# Minibinder mutations against a nuclear transport factor 2 family protein

The target is a nuclear transport factor 2 family protein from Sphingomonadaceae.

Target sequence: MSDQGAVARRVAEKCRQFENRFRAGQLAVMVQEFYLPDAIMEGRELPAQIGHEAITRLFIEVREVCRSIEIEIDPITVIGPVAFGNITNRNTLMTGDVEIHRVLMIWQEKDGDWFVSRDFFFAEQGLLLSELDLVPLVERRPARNRKPRGQVASKAQAR

Starting binder: MTEEEALEEIFEIIEKEDERYVEILKELREMGATPEELLNLVVRSFRPVFDEIYDFIKEGERQ

Computed backbone of the complex, before any changes:
Amino acid sequence: MSDQGAVARRVAEKCRQFENRFRAGQLAVMVQEFYLPDAIMEGRELPAQIGHEAITRLFIEVREVCRSIEIEIDPITVIGPVAFGNITNRNTLMTGDVEIHRVLMIWQEKDGDWFVSRDFFFAEQGLLLSELDLVPLVERRPARNRKPRGQVASKAQAR
Amino acid sequence: MTEEEALEEIFEIIEKEDERYVEILKELREMGATPEELLNLVVRSFRPVFDEIYDFIKEGERQ
């Protein structure tokens, strides 16, 4: 079966190639190499993008305002032909500003290689404590203090 | 509190924000991810929100 260390190394290689493709503007081949044909990309304020065409279209919009993406990879858990873990994207915008995004990625083995089958990304800070009711579990916390949600992904991620 | 109980509490919290994330965690569980593996994933994803929950679980395990 797949060695967890070998899977982690292969995932890192694919992330490095993703970074190179993005920087070079080779977005269609980037998506084809990285994602399964039926992969789902979604997030808190991003409606599901399903398949290579939709995902490529999203990255074309991102590339208009983002110069480069650098990927930091958390430890990966391997379960047979499936692997999962978080990554951190460091997006350097054309303005020089840097945006940080956390992404949950699910990888799947296919035809002797590994591809992303799902990713789910969210704002850098994730869920807000003020939107949660934790009184029974921890000391009281405000149940509401909501931030806008449902923004189009290109607006949030393109920055 | 057990890891399974903590996971169910965390599912409830996250589900209020985005059901899709919880659906993904449940799929991973069906694929064989353990409660510990899923808790570690979630804590790494949402550290600021779950630092208090994480500390509470750690205290319970040390009793």
């Amino acid at each position: 079966m797949s060695d967890q260390g070998a899977v982690a190394r292969r995932v890192a290689e694919k992330c490095r190639q993703f970074e190179n493709r993005f920087r070079a503007g080779q977005l269609a081949v980037m998506v084809q190499e990285f994602y399964l044909p039926d992969a789902i990309m979604e997030g808190r304020e991003l409606p599901a993008q399903i398949g290579h065409e939709a995902i490529t279209r999203l990255f074309i919009e991102v590339r208009e305002v983002c110069r480069s993406i650098e990927i930091e990879i958390d430890p990966i858990t391997v379960i047979g032909p499936v692997a999962f873990g978080n990554i951190t994207n460091r997006n350097t915008l054309m303005t020089g500003d840097v945006e940080i995004h956390r992404v949950l990625m699910i990888w799947q083995e296919k035809d002797g290689d590994w591809f992303v089958s799902r990713d789910f990304f969210f704002a850098e800070q994730g869920l807000l404590l003020s939107e949660l009711d934790l009184v029974p579990l921890v000391e009281r916390r405000p149940a509401r203090n909501r931030k806008p949600r449902g923004q189009v992904a290109s607006k949030a991620q393109a920055r | 509190m057990t890891e399974e109980e903590a996971l169910e509490e965390i599912f409830e919290i996250i589900e209020k924000e985005d059901e899709r994330y919880v659906e993904i965690l449940k799929e991973l569980r069906e694929m064989g991810a353990t409660p510990e593996e899923l808790l570690n994933l979630v804590v790494r994803s949402f550290r600021p929100v779950f630092d208090e929950i994480y500390d509470f679980i750690k205290e319970g395990e040390r009793q």

Every structure and outcome here is a computed prediction, and none rests on a binding measurement.

## The helices along the target's sheet

What does R44F/S45N do in the binder's helix 3? Predicted binding is essentially unchanged, and the starting design stays the running best. Phe44 lies against target Asp74 and Arg102, whereas the arginine touched target Pro75, and keeps its backbone hydrogen bond to Arg102. Asn45 bonds to target Asn86, as the serine did. The binder shifts, and its Glu17 loses a salt bridge to target Arg44.

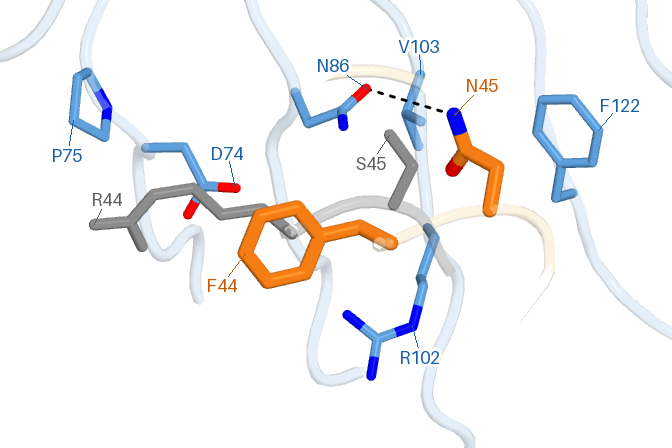
R44F/S45N near target Asp74, Asn86 and Arg102, with old side chains gray, new ones orange and target residues blue. Here and below, any dashes link polar atoms that lie close in one sampled model; some don't hold up in repeat predictions, and the text doesn't count them.

How does E9T/L28R fare? It is predicted to bind more weakly, and the calculation cannot place it reliably. Binder Glu9 only grazed target Leu137, but Leu28 in helix 2 rested on target Phe84 and Ile106. Putting a charge on that hydrophobic patch is the likelier cause.

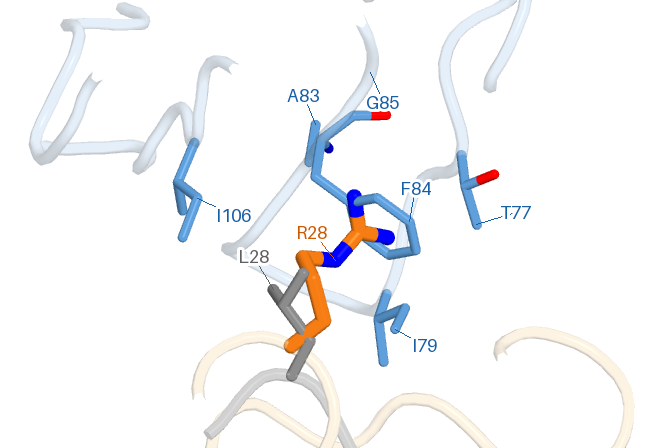
L28R near target Phe84 and Ile106, with the mutant laid onto the earlier pose.

What about M31L/L41T? This mutant is predicted to bind more tightly and becomes the running best. Leu31 takes over the methionine's contact with target Val82. Thr41 keeps the contact with target Phe84 and the backbone hydrogen bond to Asn86, but gives up target Gly85 and Leu104. The binder shifts, and its Asp18 gains a salt bridge to target Arg44. That may explain the gain, though neither mutation can be credited alone.

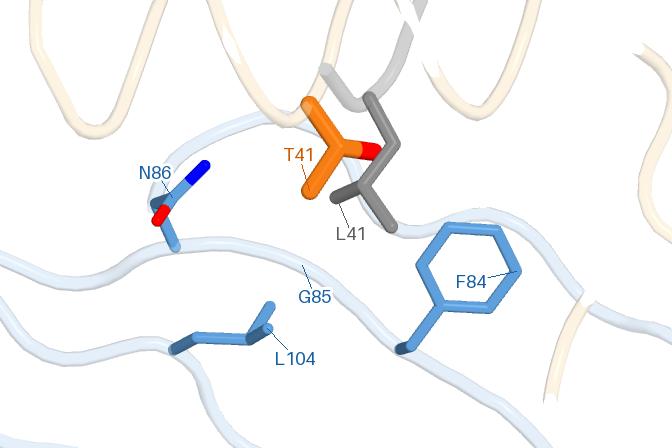
L41T beside target Phe84, Gly85, Asn86 and Leu104.

## Around the target's Arg44 and Leu129

With M31L/L41T in place, what does E17K/E37Q/F56L do? Predicted binding is greatly improved, and all three mutations join the running best. In helix 1, Glu17 touched target Arg146. Lys17 instead forms a salt bridge with target Glu131, although it also lies against the like-charged target Arg44. Gln37 keeps the contact with target Thr77, and Leu56 brushes target Leu129 where the phenylalanine had no steady partner. In the shifted pose, binder Asp18 moves from target Phe120 to Phe122, and binder Pro48 reaches target Glu124 and Leu127. The new salt bridge plausibly contributes.

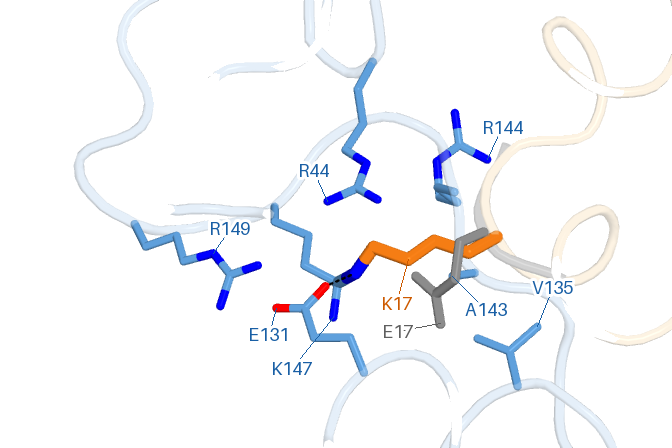
E17K near target Arg44 and Glu131, with the old binder laid onto the new pose.

How does D18K/P48R compare? The calculation strongly disfavors it and finds no dependable pose. Asp18, in the binder's first loop, paired with target Arg44, which a lysine would probably repel. Pro48 nestled against target Arg102, Glu124 and Leu127, where arginine brings both bulk and another positive charge.

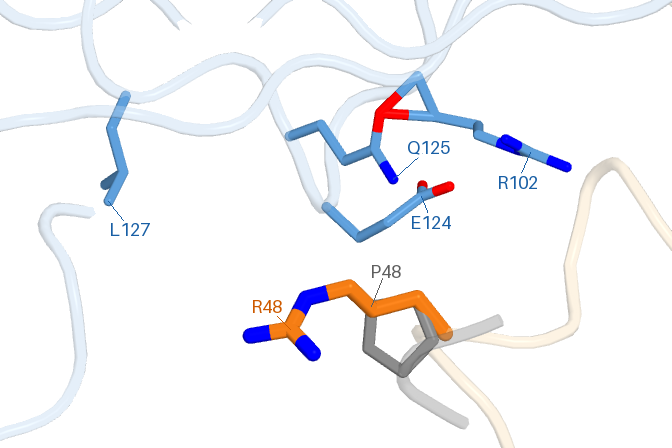
P48R beside target Arg102, Glu124 and Leu127.

What follows from K17E/Q37E/E52V? The mutant scores far below the running best. Glu17 has no steady contact, so the bridge to target Glu131 is gone, while Glu37 still touches target Thr77. In helix 3, Glu52 hydrogen-bonded to the backbone of target Leu129. Valine's side chain cannot do this and meets target Val138 instead. Both lost polar links may matter.

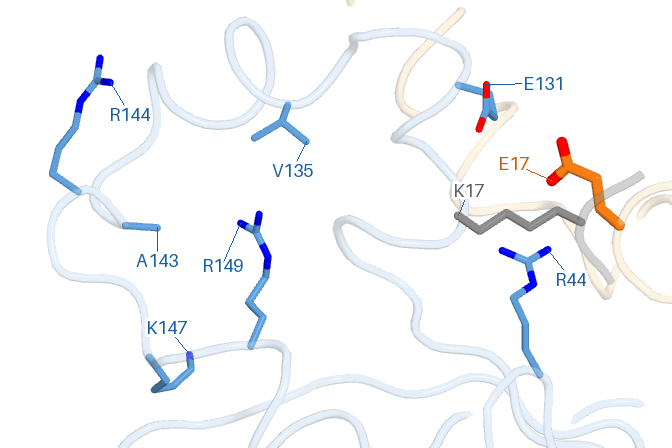
K17E near target Arg44 and Glu131.

## The second loop and the helix faces

What happens with G32F/S45F? Predicted binding is sharply reduced, with no trustworthy pose. Gly32, in the binder's second loop, only skimmed target Ile79, while Ser45 hydrogen-bonded to target Asn86. Phenylalanine cannot supply that bond as serine and asparagine did, and replacing the glycine may also strain the loop.

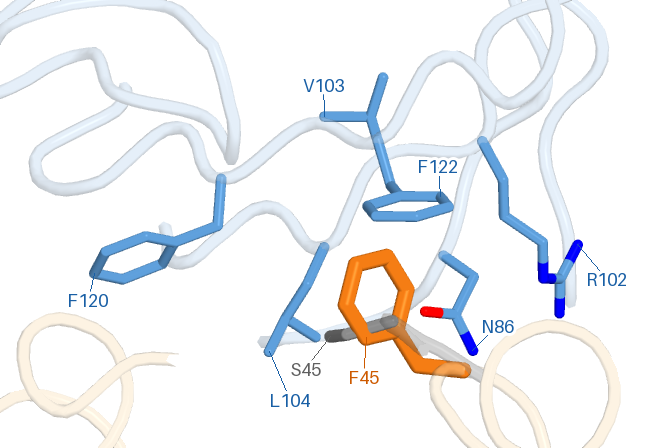
S45F near target Asn86, Arg102 and Phe122.

And with E27K/G32M? This mutant is predicted to bind far worse, and its placement is uncertain. Glu27 in helix 2 formed a salt bridge with target Arg118, so lysine probably turns attraction into repulsion. The binder's loop glycine is also replaced again, which leaves the cause open.

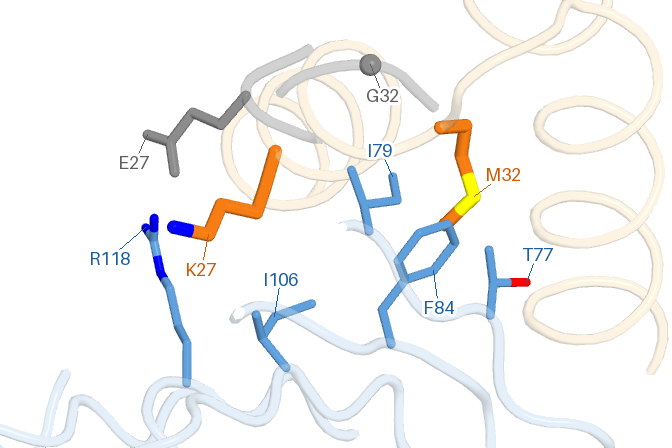
E27K/G32M near target Ile79 and Arg118, with the mutant laid onto the earlier pose.

What does K16R/E52L bring? It scores well below the running best. Lys16 touched target Pro136, whereas Arg16 forms a salt bridge with target Asp133. Leu52 stays against target Leu129 but loses the hydrogen bond to its backbone. The pose shifts, and binder Asp18 leaves target Phe122. The new bridge apparently does not make up for these losses.

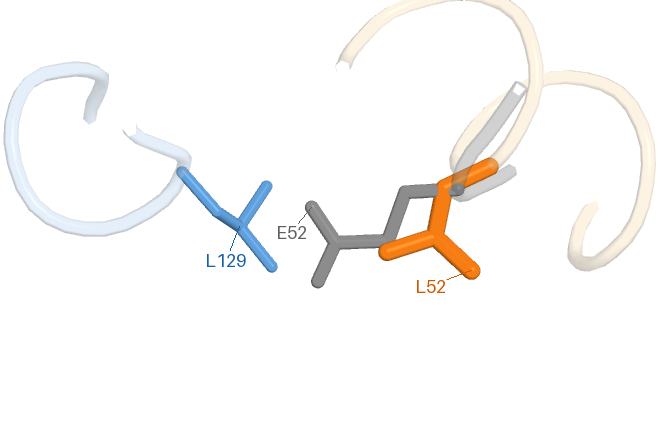
E52L beside target Leu129, with the old binder laid onto the new pose.

How does L28F/P48W fare? It is predicted to bind much more weakly. Phe28 meets target Phe84 and Ile106 just as the leucine did. Trp48 keeps target Arg102 and Glu124 but loses Leu127. The larger side chains may be what displaces the binder, whose Asp18 no longer bridges to target Arg44.

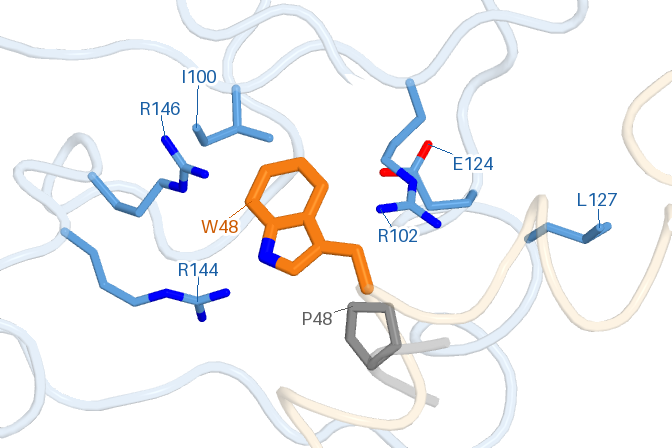
P48W near target Arg102, Glu124 and Leu127.

What is the effect of R20W/T41N? The calculation disfavors it heavily and settles on no reliable pose. Arg20 in helix 2 formed a salt bridge with target Glu42, hydrogen-bonded to the backbone of target Gly43 and leaned on target Phe120. Tryptophan cannot reproduce that combination. Thr41 made a backbone hydrogen bond to target Asn86, which asparagine could in principle keep, so losing the arginine seems the likelier cause.

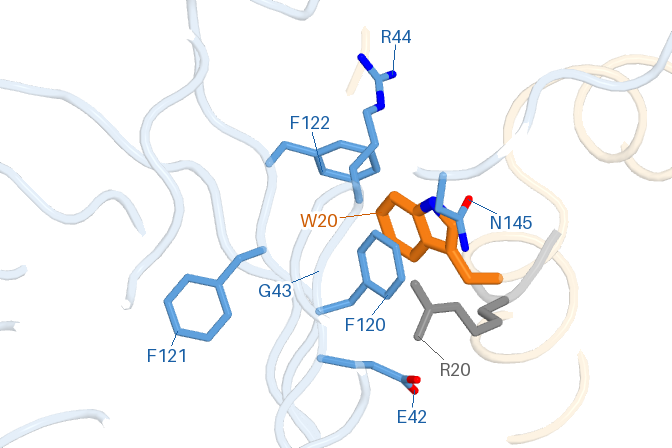
R20W near target Glu42, Gly43 and Phe120, with the mutant laid onto the earlier pose.

What about I13E/L31Q? Predicted binding is much reduced. Ile13 in helix 1 rested on target Leu132, but the glutamate finds no steady partner. Leu31 covered target Val82, while Gln31 only grazes it and target Ile79. Polar side chains seem poorly suited to these hydrophobic spots.

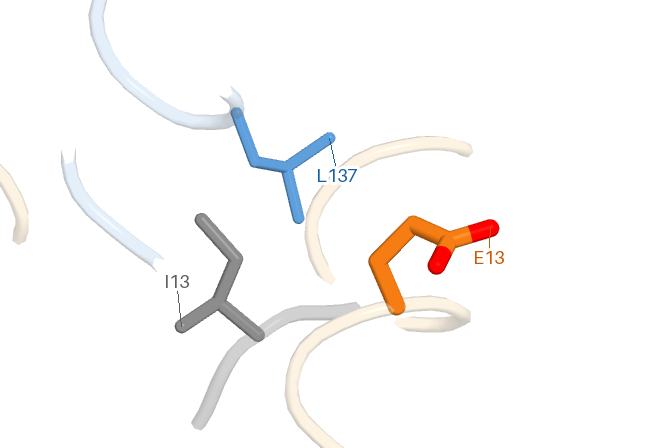
I13E near target Leu137, with the old binder laid onto the new pose.

## Helix 1 and its neighbors at the interface

How does K16E/K17S/E52A compare? It falls far below the running best in the calculation. Glu16 gains a salt bridge to target Arg141, but Ser17 no longer reaches target Glu131 and only brushes target Arg44. Ala52 loses hold of target Leu129. The binder shifts, and its Asp18 loses the bridge to target Arg44. The new ion pair seems too little to offset all this.

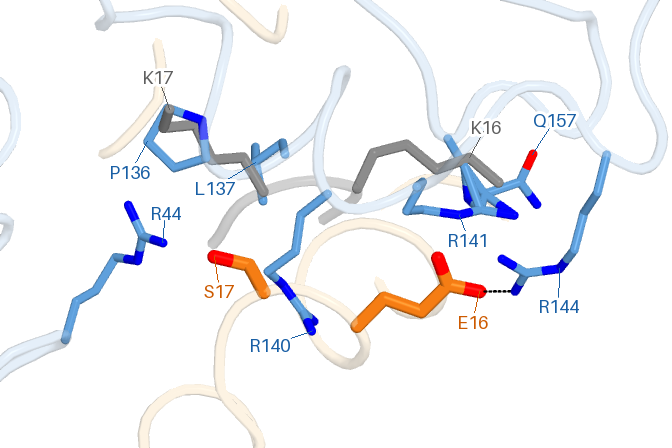
K16E/K17S near target Arg44, Pro136 and Arg141.

What does K16Q/A33L/E52D do? The mutant is predicted to bind far more weakly, with no convincing pose. Lys16 touched target Pro136, and Ala33 in the binder's second loop sat against target Phe84, where leucine may be too large. Asp52 keeps the charge but may be too short to reach the backbone of target Leu129.

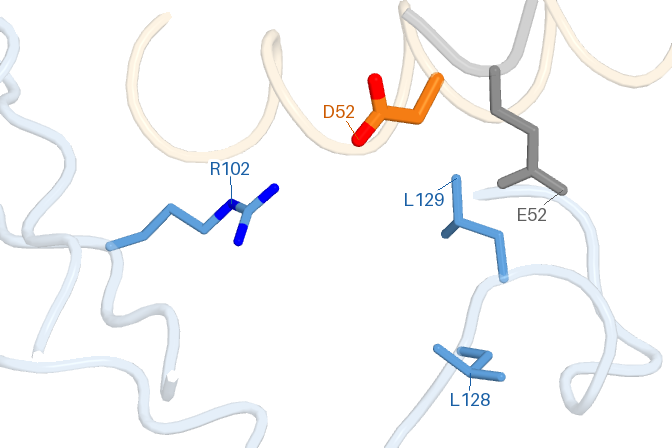
E52D near target Arg102, Leu128 and Leu129.

What comes of K17S/Q37M/S45H? It is strongly disfavored by the calculation, which leaves its position unresolved. Ser17 cannot form the salt bridge to target Glu131, and Met37 replaces a polar side chain beside target Thr77. Histidine can hydrogen-bond, but its ring may not fit where Ser45 met target Asn86.

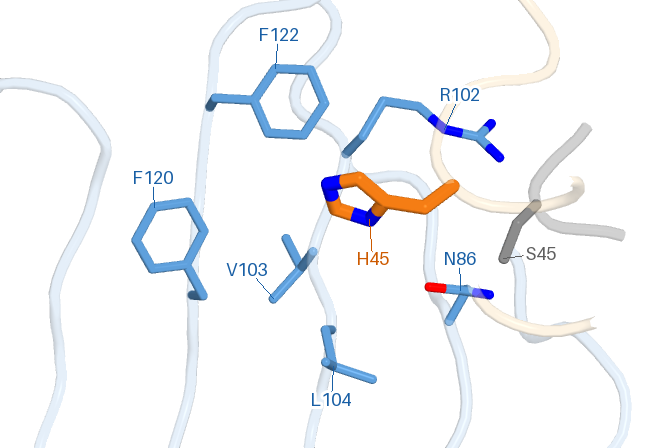
S45H near target Asn86, Arg102 and Phe122.

How about K16N/Y21L? Predicted binding drops steeply, and no pose is well supported. Tyr21 in helix 2 lay across target Leu104, Phe120 and Phe122, an area that the smaller, nonaromatic leucine probably covers poorly. Replacing Lys16 beside target Pro136 may contribute too.

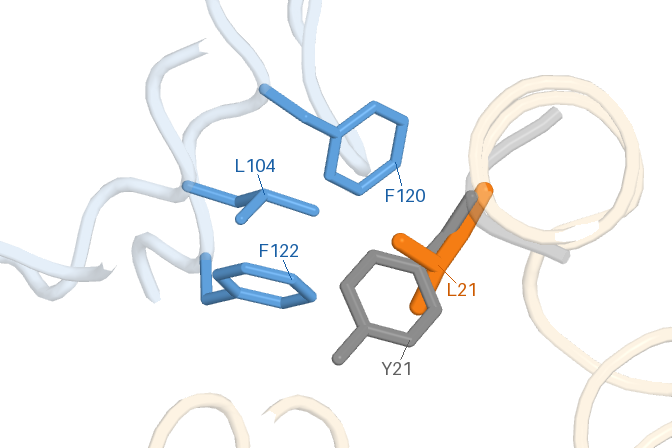
Y21L beside target Leu104, Phe120 and Phe122.

What happens with D18N/R47E? The mutant is predicted to bind much worse. Asn18 hydrogen-bonds to the backbone of target Phe122 but lacks the salt bridge to target Arg44. Arg47 in helix 3 lay against the like-charged target Arg102, yet Glu47 finds no steady contact despite its opposite charge. The binder shifts, and its Lys17 loses the bridge to target Glu131. The broken salt bridges probably outweigh any relief from repulsion.

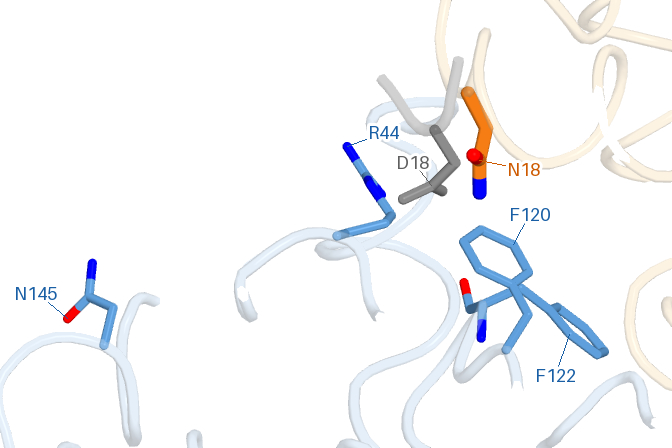
D18N near target Arg44, Phe120 and Phe122.

What does K17E/I24Q/R44H do? It scores far below the running best and cannot be positioned with confidence. Glu17 reverses the charge that paired with target Glu131. Gln24 puts a polar group where isoleucine contacted target Leu104, Ile106, Arg118 and Phe120. His44 replaces the binder arginine that bridged to target Asp74 and touched target Pro75 and Asn86. Any of these could account for the drop.

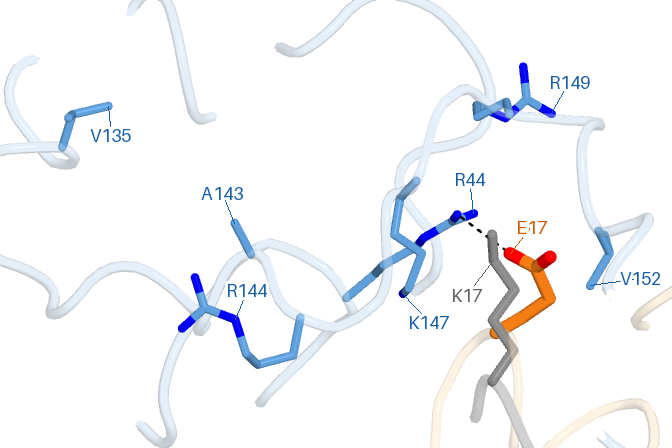
K17E near target Arg44, Val135 and Arg144.

## The whole interface

The best design carries E17K/M31L/E37Q/L41T/F56L. It is predicted to bind far more tightly than the starting design, and its modelled interface is confident.

Final binder: MTEEEALEEIFEIIEKKDERYVEILKELRELGATPEQLLNTVVRSFRPVFDEIYDLIKEGERQ

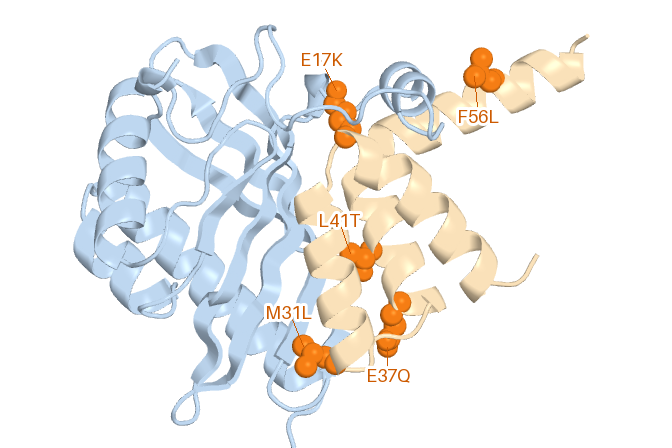
The final complex, with the target pale blue, the binder pale orange and side chains that differ from the start as orange spheres.

Every mutant combined several mutations, so the preferences at individual positions are inferences.

The predictions favor a hydrophobic binder face over the target's sheet. It has an aromatic Tyr21 on target Leu104, Phe120 and Phe122, with aliphatic Ile24, Leu28 and Leu31 extending the cover to target Ile106, Phe84 and Val82. Binder Ile13, Phe46, Pro48, Val49 and Ile53 add nonpolar contacts along the target stretch from Phe122 to Leu132.

Around this core, they favor matched charges: binder Lys17 with target Glu131, Asp18 with target Arg44, Arg20 with target Glu42, and Glu27 with target Arg118. Binder Arg44 pairs with target Asp74, though phenylalanine there was tolerated in an earlier mutant. They also favor a small polar side chain at binder position 45 for target Asn86, and glutamate at position 52 for the backbone of target Leu129.

The calculations argue against polar or charged groups on the hydrophobic face, reversing or neutralizing the charges at binder positions 17, 18, 20 and 27, and adding bulk at positions 32, 33, 45 and 48. New salt bridges from position 16 did not rescue mutants that gave up established contacts.